# Nanobody substitutions against a bacterial ASCH domain-containing protein

The surface this nanobody covered on its target, a bacterial ASCH domain-containing protein, ran across two helices, neighbouring strands and several loops, mixing aromatic and charged side chains. All structures and outcomes here are model predictions, and none comes from an experiment.

Target: MKQATSPSVWWFEKNKEELPKVGDIAIVTDWNGNPKAIIRTTKVEIVKYKDITPEYAQLEGEGNKTLEYWKKVHWDYYTEEMNKFGEKPNEEMKIVCEYFETIW

Starting nanobody: QVQLQESGGGLVQPGGSLRLSCAASGSDFILLSNGWYRQPPGKQREWVATIKSDGRTRYADSVKGRFAISRDNAKNTVYLQMNDLKPEDTAVYYCNARELYGPSWGQGTQVTVSS

In silico complex, binder last:
């Protein structure tokens, strides 16, 4: 089960959005807008891309849960997003490690 | 997994209005925010507006007071009401949905403001 998400600090800065905060609430809905779940942000850490750990990759729970898979997927993702704005990722870039739990 | 489709673009005179729609389809997603972005001719894509899942909105300075982002949860549709349009608002407008598994983008809709 996915228990974290990893947007880049660059995305928040580029789009002038506030970083997530502990206690932030997100509502999962179906097609008709009916709430199906509520998640709450439980921890937020800023970590350089190169410093992401195998433990974090496993916690986030994507793919085969390995660091190698995590790095490939996220590098491609950051590259695709940043290229839309004429920029490129690098290994020193800061990642928002946003942890959450389902509360409803 | 979320698929997005923009609509509502077109040709409009300066001072006019348009309402863009962004319909979401697909299954099971955890929505964090929706946004509108635009790419003016010969320029890089730029942020226009964001609506968070809790309803909070934010706008780029260049559109604040003229554009309004809203969301109809029952229809899984995000809107961008654009008023007092100016030639510099000419661009391809893209919507996105930021969800737990990453963002999804639409294909874009052209808005042209010309006399």
């Amino acid at each position: 089960m996915k228990q974290a998400t990893s947007p880049s600090v660059w995305w928040f800065e580029k789009n002038k959005e506030e970083l997530p905060k502990v206690g932030d609430i997100a509502i999962v809905t179906d097609w008709n807008g009916n709430p199906k779940a509520i998640i709450r942000t439980t921890k937020v850490e800023i970590v350089k891309y190169k410093d992401i750990t195998p433990e974090y990759a496993q916690l986030e729970g994507e793919g085969n849960k390995t660091l190698e898979y995590w790095k490939k997927v996220h590098w491609d993702y950051y590259t695709e997003e940043m290229n839309k704005f004429g920029e490129k990722p690098n290994e020193e870039m800061k990642i928002v490690c946003e942890y959450f739990e389902t509360i409803w | 997994q979320v698929q997005l489709q923009e609509s509502g673009g077109g040709l409009v005179q300066p001072g006019g209005s348009l309402r863009l729609s962004c319909a979401a389809s697909g299954s099971d997603f955890i929505l964090l925010s929706n946004g509108w972005y635009r790419q003016p001719p010969g320029k890089q894509r730029e942020w226009v507006a964001t609506i968070k899942s809790d309803g909070r909105t934010r706008y780029a300075d260049s559109v604040k007071g003229r554009f309004a982002i809203s969301r109809d949860n029952a229809k899984n549709t995000v809107y961008l009401q654009m008023n007092d349009l100016k030639p510099e608002d000419t661009a391809v407008y893209y919507c996105n949905a930021r969800e737990l598994y990453g963002p999804s983008w639409g294909q874009g809709t052209q808005v042209t403001v010309s006399s």

Numbering is sequential along each chain, without an antibody scheme. Substitutions always refer to the binder. Each mutant was made from, and compared with, the best design up to that point, called the working design.

## 1. L100I, Y101H

With L100I and Y101H in CDR3, computed binding stayed about level. I100 rested against target K2, T5 and F100 and hydrogen-bonded to T5 through its backbone, just as leucine had. H101 replaced tyrosine against target K2. Similar side chains apparently did similar jobs, and the starting sequence remained the working design.

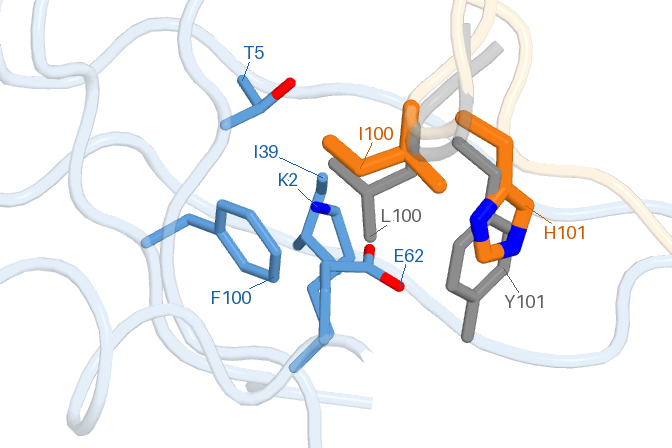
L100I and Y101H near target K2, T5 and F100, with old side chains in gray, new ones in orange and target residues in blue. Throughout, dashed lines are the polar contacts of just the one model drawn; the text follows the consensus of the predictions, so the two can differ.

## 2. I30V, S53N, P103L

This mutant combined I30V in CDR1, S53N in CDR2 and P103L in CDR3, and was predicted to bind far better. Proline had lain against target Y77 and E81; leucine also reached W11 and made a backbone hydrogen bond to Y77. V30 kept target V28 but lost I39, while N53, like serine, only grazed target I25 and A26. Elsewhere, binder D28 gained a salt bridge to target K36.

Leucine offers a longer nonpolar side chain and the backbone NH that proline lacks, which plausibly helped, though its share was not isolated. All three substitutions were carried forward.

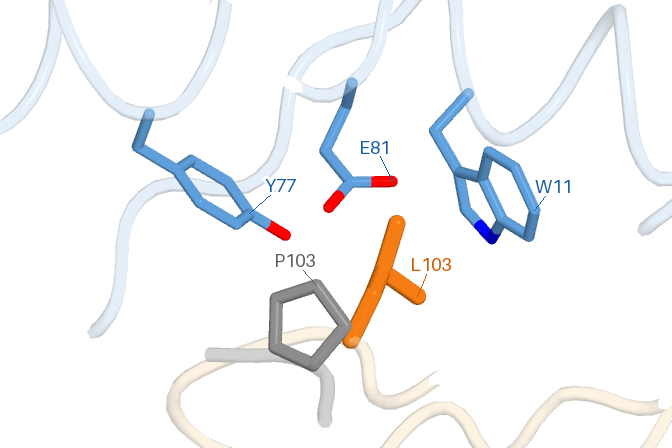
P103L beside target W11, Y77 and E81.

## 3. R58K

Computed binding went up with R58K in CDR2. Lysine preserved arginine's contact with target K16, including the hydrogen bond to its backbone, but gave up the salt bridge to E18. Binder R98 also lost touch with target W11. These losses do not explain the gain, but K58 joined the working design.

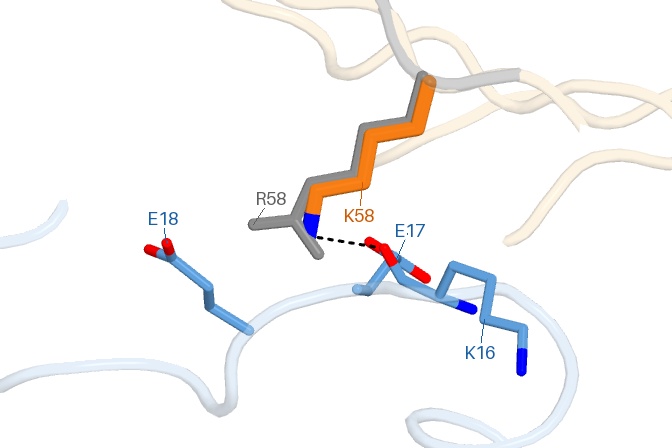
R58K with target K16, E17 and E18.

## 4. L32I, T50D, K58Y, L103E

Together, L32I in CDR1, T50D and K58Y in CDR2, and L103E in CDR3 were far inferior by the score. The complex could not be placed reliably, so there were no new contacts to interpret. T50 had hydrogen-bonded to target N15, and L103 had sat among target W11, Y77 and E81. Acids at these sites might be repelled by target E17 and E81, but any of the four changes could have contributed. None was kept.

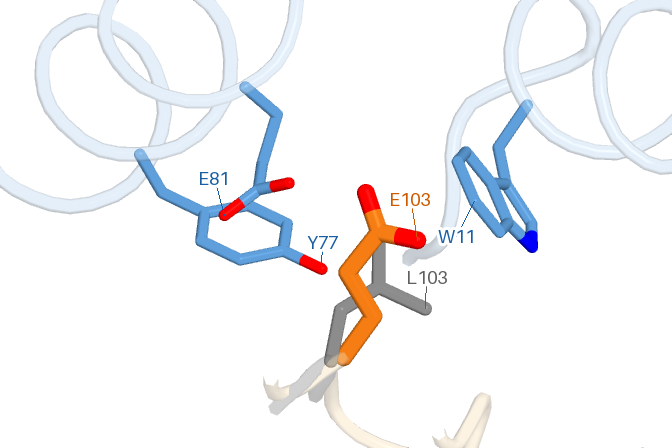
L103E, laid onto the earlier design's pose, with target W11, Y77 and E81.

## 5. G102F

G102F in CDR3 sent computed binding sharply down. Glycine had only brushed target Y77, and phenylalanine found no lasting partner. Binder Y37 lost target W11, and binder T50 lost its hydrogen bonds to target N15. Glycine allows backbone angles that other residues resist, so the loop may have needed it to hold its shape. G102 stayed.

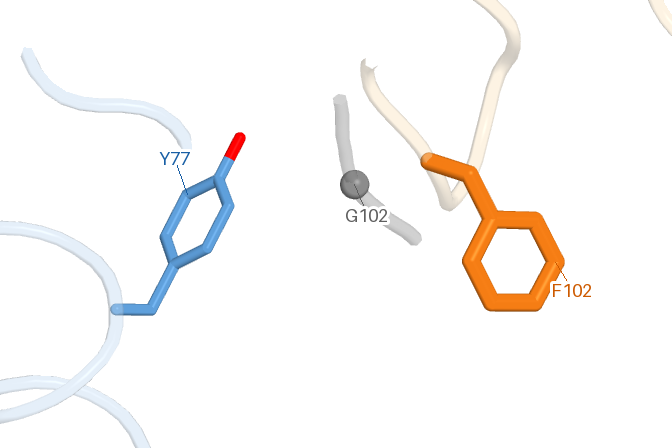
G102F next to target Y77.

## 6. T50H, L103I

Pairing T50H in CDR2 with L103I in CDR3 gave a mutant predicted to bind better. Histidine retained the hydrogen bond to the backbone of target N15, dropped threonine's other bond to that residue, and leaned on E17. Isoleucine still touched target W11 and E81 but no longer Y77.

Binder W47 and N53 gained hydrogen bonds to the target backbone at N15 and I25, respectively, which may have outweighed the losses. Both substitutions entered the working design, their separate effects unknown.

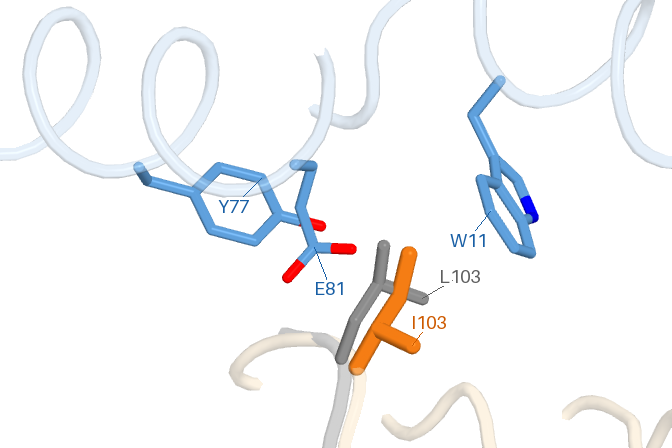
L103I among target W11, Y77 and E81.

## 7. Y101D

Y101D in CDR3 left the score essentially unchanged. Tyrosine had lain against target K2, whereas aspartate formed a salt bridge with it. Exposed ion pairs often gain little over interactions with water, so this may have been an even trade. The working design kept Y101.

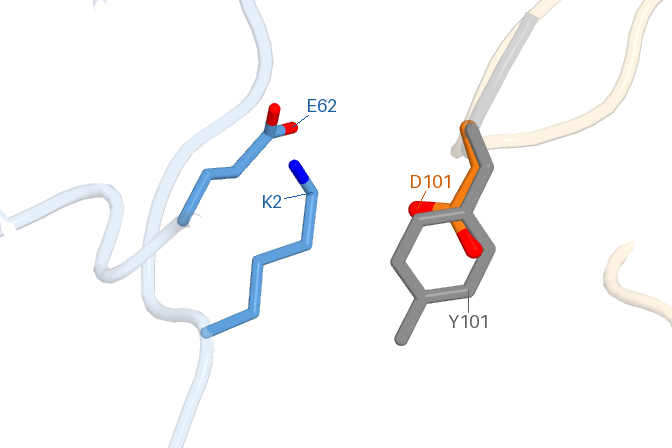
Y101D with target K2 and E62.

## 8. L32F, H50S, Y101D, I103L

The combination of L32F in CDR1, H50S in CDR2, and Y101D and I103L in CDR3 was superior by the score. F32 settled against target A26, which leucine had hardly reached. S50 gave up histidine's contact with target E17 but added another hydrogen bond to N15. D101 again paired with target K2, and L103 recovered target Y77, backbone hydrogen bond included.

Y101D had been neutral alone, so the gain probably came from the other changes or from their combination. All four were carried forward.

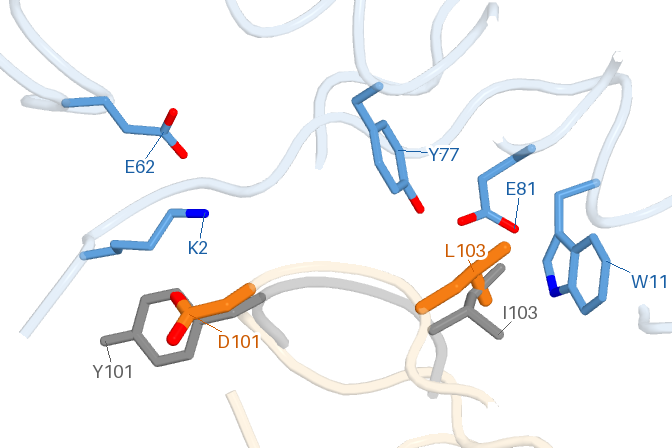
I103L and Y101D with target K2, W11, Y77 and E81.

## 9. N53D, L100A

With N53D in CDR2 and L100A in CDR3, the nanobody was predicted to bind much worse. N53 had hydrogen-bonded to the backbone of target I25, while D53 made no stable contact, perhaps because aspartate lacks the amide donor. Alanine kept a backbone bond to target T5 but lost leucine's hold on K2 and F100, as might be expected of a lone methyl group. Either loss could have mattered, and both substitutions were dropped.

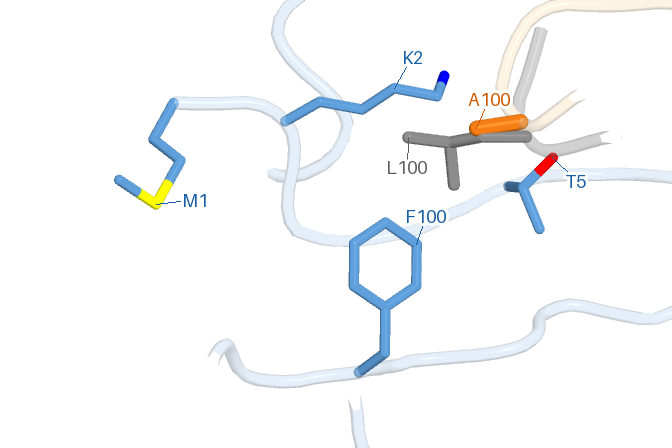
L100A near target M1, K2, T5 and F100.

## 10. S27N, D28E, R98A, L103F

Computed binding fell steeply with S27N and D28E in CDR1 plus R98A and L103F in CDR3. No dependable binding arrangement emerged. In the working design, S27 had been peripheral, D28 had paired with target K36, and R98 had lain against target F12 while pairing with E17. Alanine could not form that salt bridge, and phenylalanine may have crowded the site L103 occupied beside target W11 and Y77. The cause remained unresolved, and the mutant was set aside.

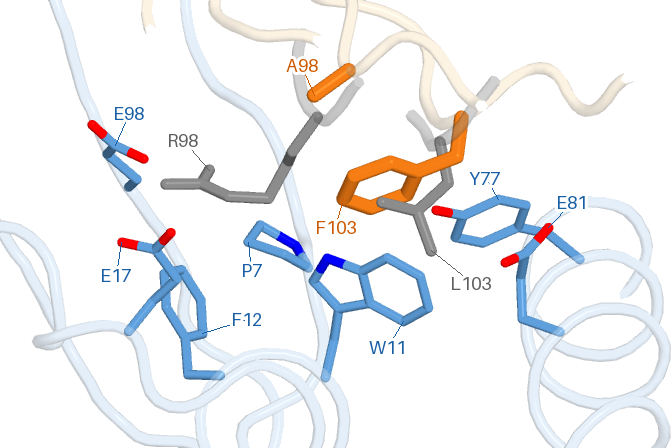
L103F and R98A with target W11, F12, E17, Y77 and E81.

## 11. K58Q

For K58Q in CDR2, predicted binding was about the same. Lysine had rested on target K16 and hydrogen-bonded to its backbone, whereas glutamine only skimmed it. This suggested that neither that contact nor the positive charge was essential. The working design retained K58.

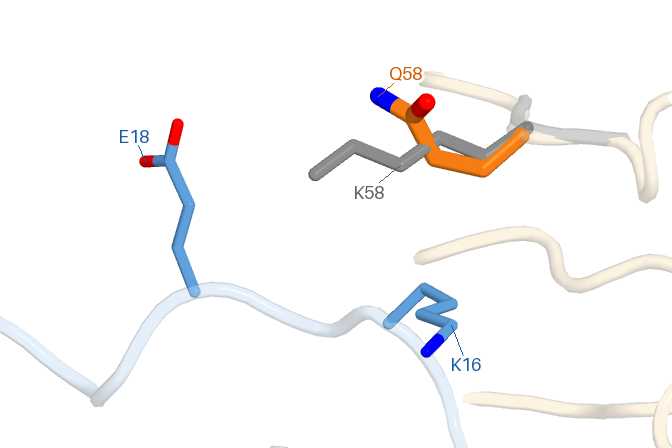
K58Q near target K16 and E18.

## 12. S50T, N53S, K58N, L103P

S50T, N53S and K58N in CDR2, along with L103P in CDR3, proved far inferior by the score. T50 and N58 held their hydrogen bonds to the target backbone at N15 and K16, but each lost its other interaction there. S53 no longer bonded to target I25. Proline still touched target W11, Y77 and E81 but, having no NH, could not donate a backbone bond to Y77. The losses may have added up, and nothing was kept.

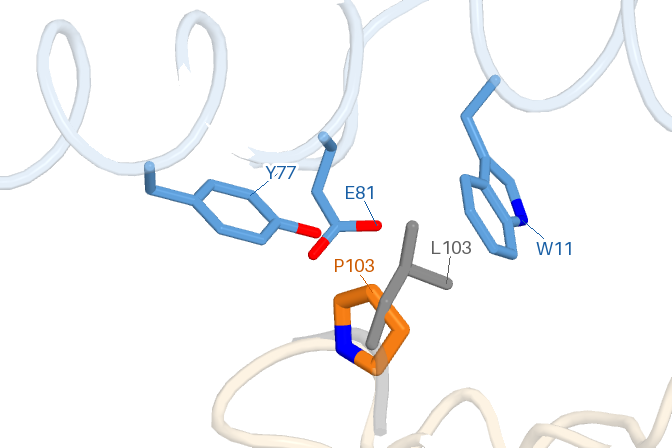
L103P against target W11, Y77 and E81.

## 13. F32W

F32W in CDR1 made no appreciable difference to computed binding. Phenylalanine had contacted target A26, and the larger indole spread over D24, I25 and I39 as well. Meanwhile binder L100 lost its backbone bond to target K2, and binder D101 came close to the similarly charged target E62. These changes may have cancelled the extra coverage, and F32 stayed.

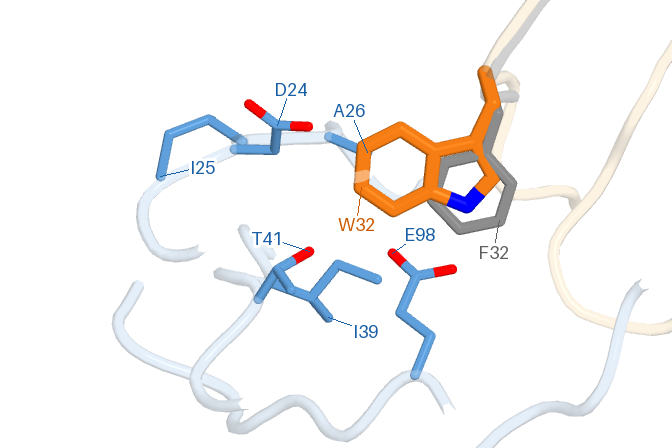
F32W over target D24, I25, A26 and I39.

## 14. G26N, D28A, F32L, L103S

A mutant carrying G26N, D28A and F32L in CDR1 and L103S in CDR3 was predicted to bind far worse. Alanine removed the salt bridge to target K36, and serine scarcely reached target W11 and E81, where leucine had been well seated. L32 met target V28 instead of A26, while position 26 remained marginal.

The nanobody shifted, bringing its framework against target W31 and breaking the backbone pairing of binder F29 with target T29. Weakening two anchors at once may have let it slide. The mutant was discarded.

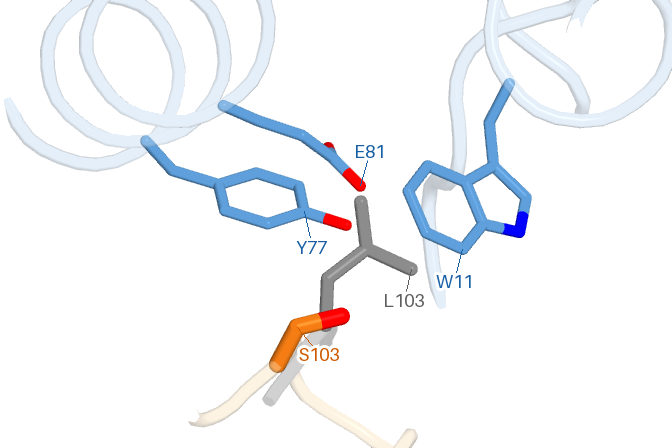
L103S with target W11, Y77 and E81.

## 15. R56Q

Computed binding held roughly steady after R56Q in CDR2. Arginine had formed a salt bridge with target E18 but also sat near the positive K21; glutamine engaged neither consistently. Attraction and repulsion may have been removed in similar measure. R56 remained in the working design.

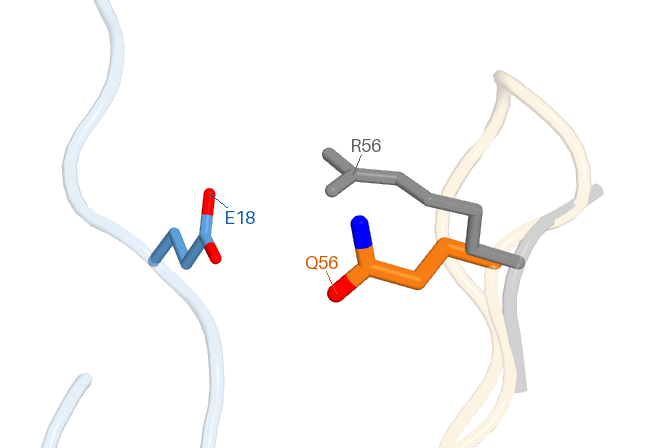
R56Q beside target E18.

## 16. D28I, N53S, L103P

D28I in CDR1, N53S in CDR2 and L103P in CDR3 brought a large drop in computed binding. Isoleucine touched target V28, T29, D30 and K36 but could not reproduce aspartate's salt bridge. S53 lost the hydrogen bond to target I25, and P103 the one to target Y77. Both reversions had also appeared in mutant 12, so D28I itself was not necessarily to blame. None was carried forward.

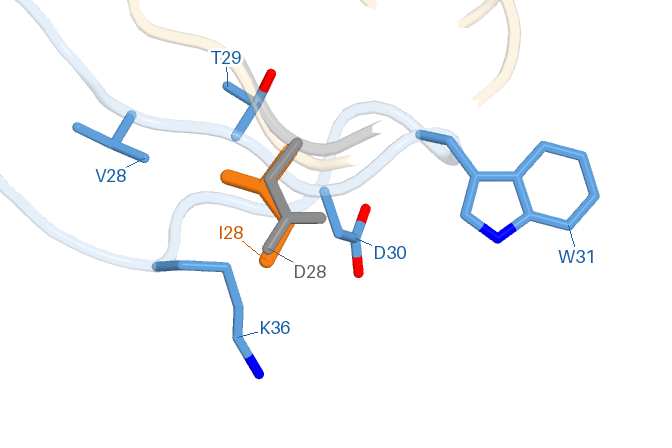
D28I with target V28, T29, D30 and K36.

## 17. S33Q

On its own, S33Q in CDR1 was far inferior by the score. Serine had hydrogen-bonded to target E17. Glutamine lay against E17 and bonded to the backbone of target N15 instead, while binder K52 stopped packing against E17. The longer side chain probably crowded a spot suited to a small hydroxyl, and S33 was retained.

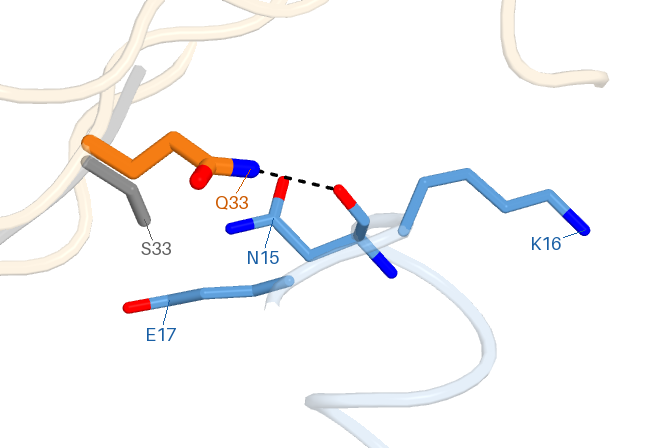
S33Q among target N15, K16 and E17.

## 18. S27R, S33N

Predicted binding was much worse with S27R and S33N in CDR1. S27 had grazed target D30 and W31, and arginine found no regular partner. N33 kept a hydrogen bond to target E17 and added one to N15, yet binder K52 and K58 lost their packing against target E17 and K16, respectively. This fitted the idea of crowding at position 33, although S27R may have contributed. Neither was kept.

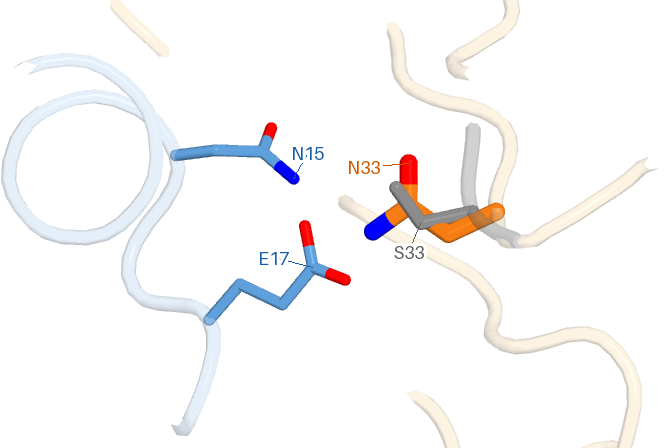
S33N with target N15 and E17.

## What the predictions favor against this target

The best design overall was mutant 8, predicted to bind far better than the start. It differed by I30V, L32F, T50S, S53N, R58K, Y101D and P103L, and its interface was modelled with confidence.

Final nanobody: QVQLQESGGGLVQPGGSLRLSCAASGSDFVLFSNGWYRQPPGKQREWVASIKNDGRTKYADSVKGRFAISRDNAKNTVYLQMNDLKPEDTAVYYCNARELDGLSWGQGTQVTVSS

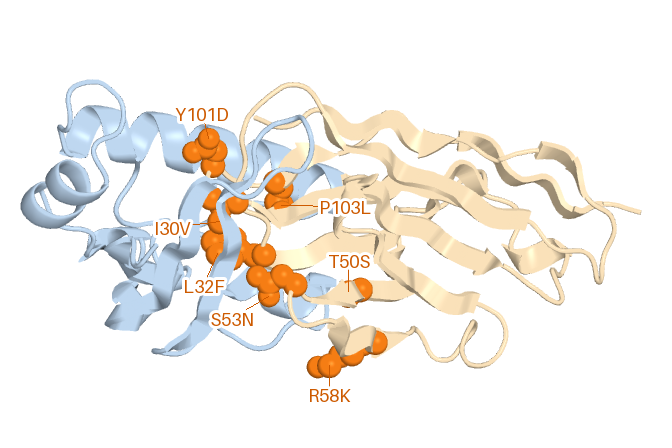
The whole final complex, with the target in pale blue, the binder in pale orange and side chains that differ from the start as orange spheres.

On the helices, the predictions favor leucine or isoleucine at binder 103, against target W11 and E81, with glycine before it. Binder framework residues Y37, R45, W47 and W105 covered target W11, N15, K16, K84 and F85, but were never varied. Around target N15 and E17, the models favor serine at binder 33 and a hydrogen-bonding side chain such as serine or histidine at 50.

Along the strands, they favor an aromatic ring at binder 32 over target A26, and asparagine at 53 for the backbone of target I25. Binder D28, R98 and an aliphatic residue at 100 also look worth keeping, opposite target K36, E17 and F100 respectively, though they were only tested in combinations. Binder positions 56, 58 and 101 tolerated changes of charge.

The predictions argue most directly against phenylalanine at binder 102 and a longer side chain at 33. Proline, serine, glutamate or phenylalanine at 103 also accompanied poor results, always alongside other substitutions. An extra salt bridge or wider contact did not by itself raise computed binding.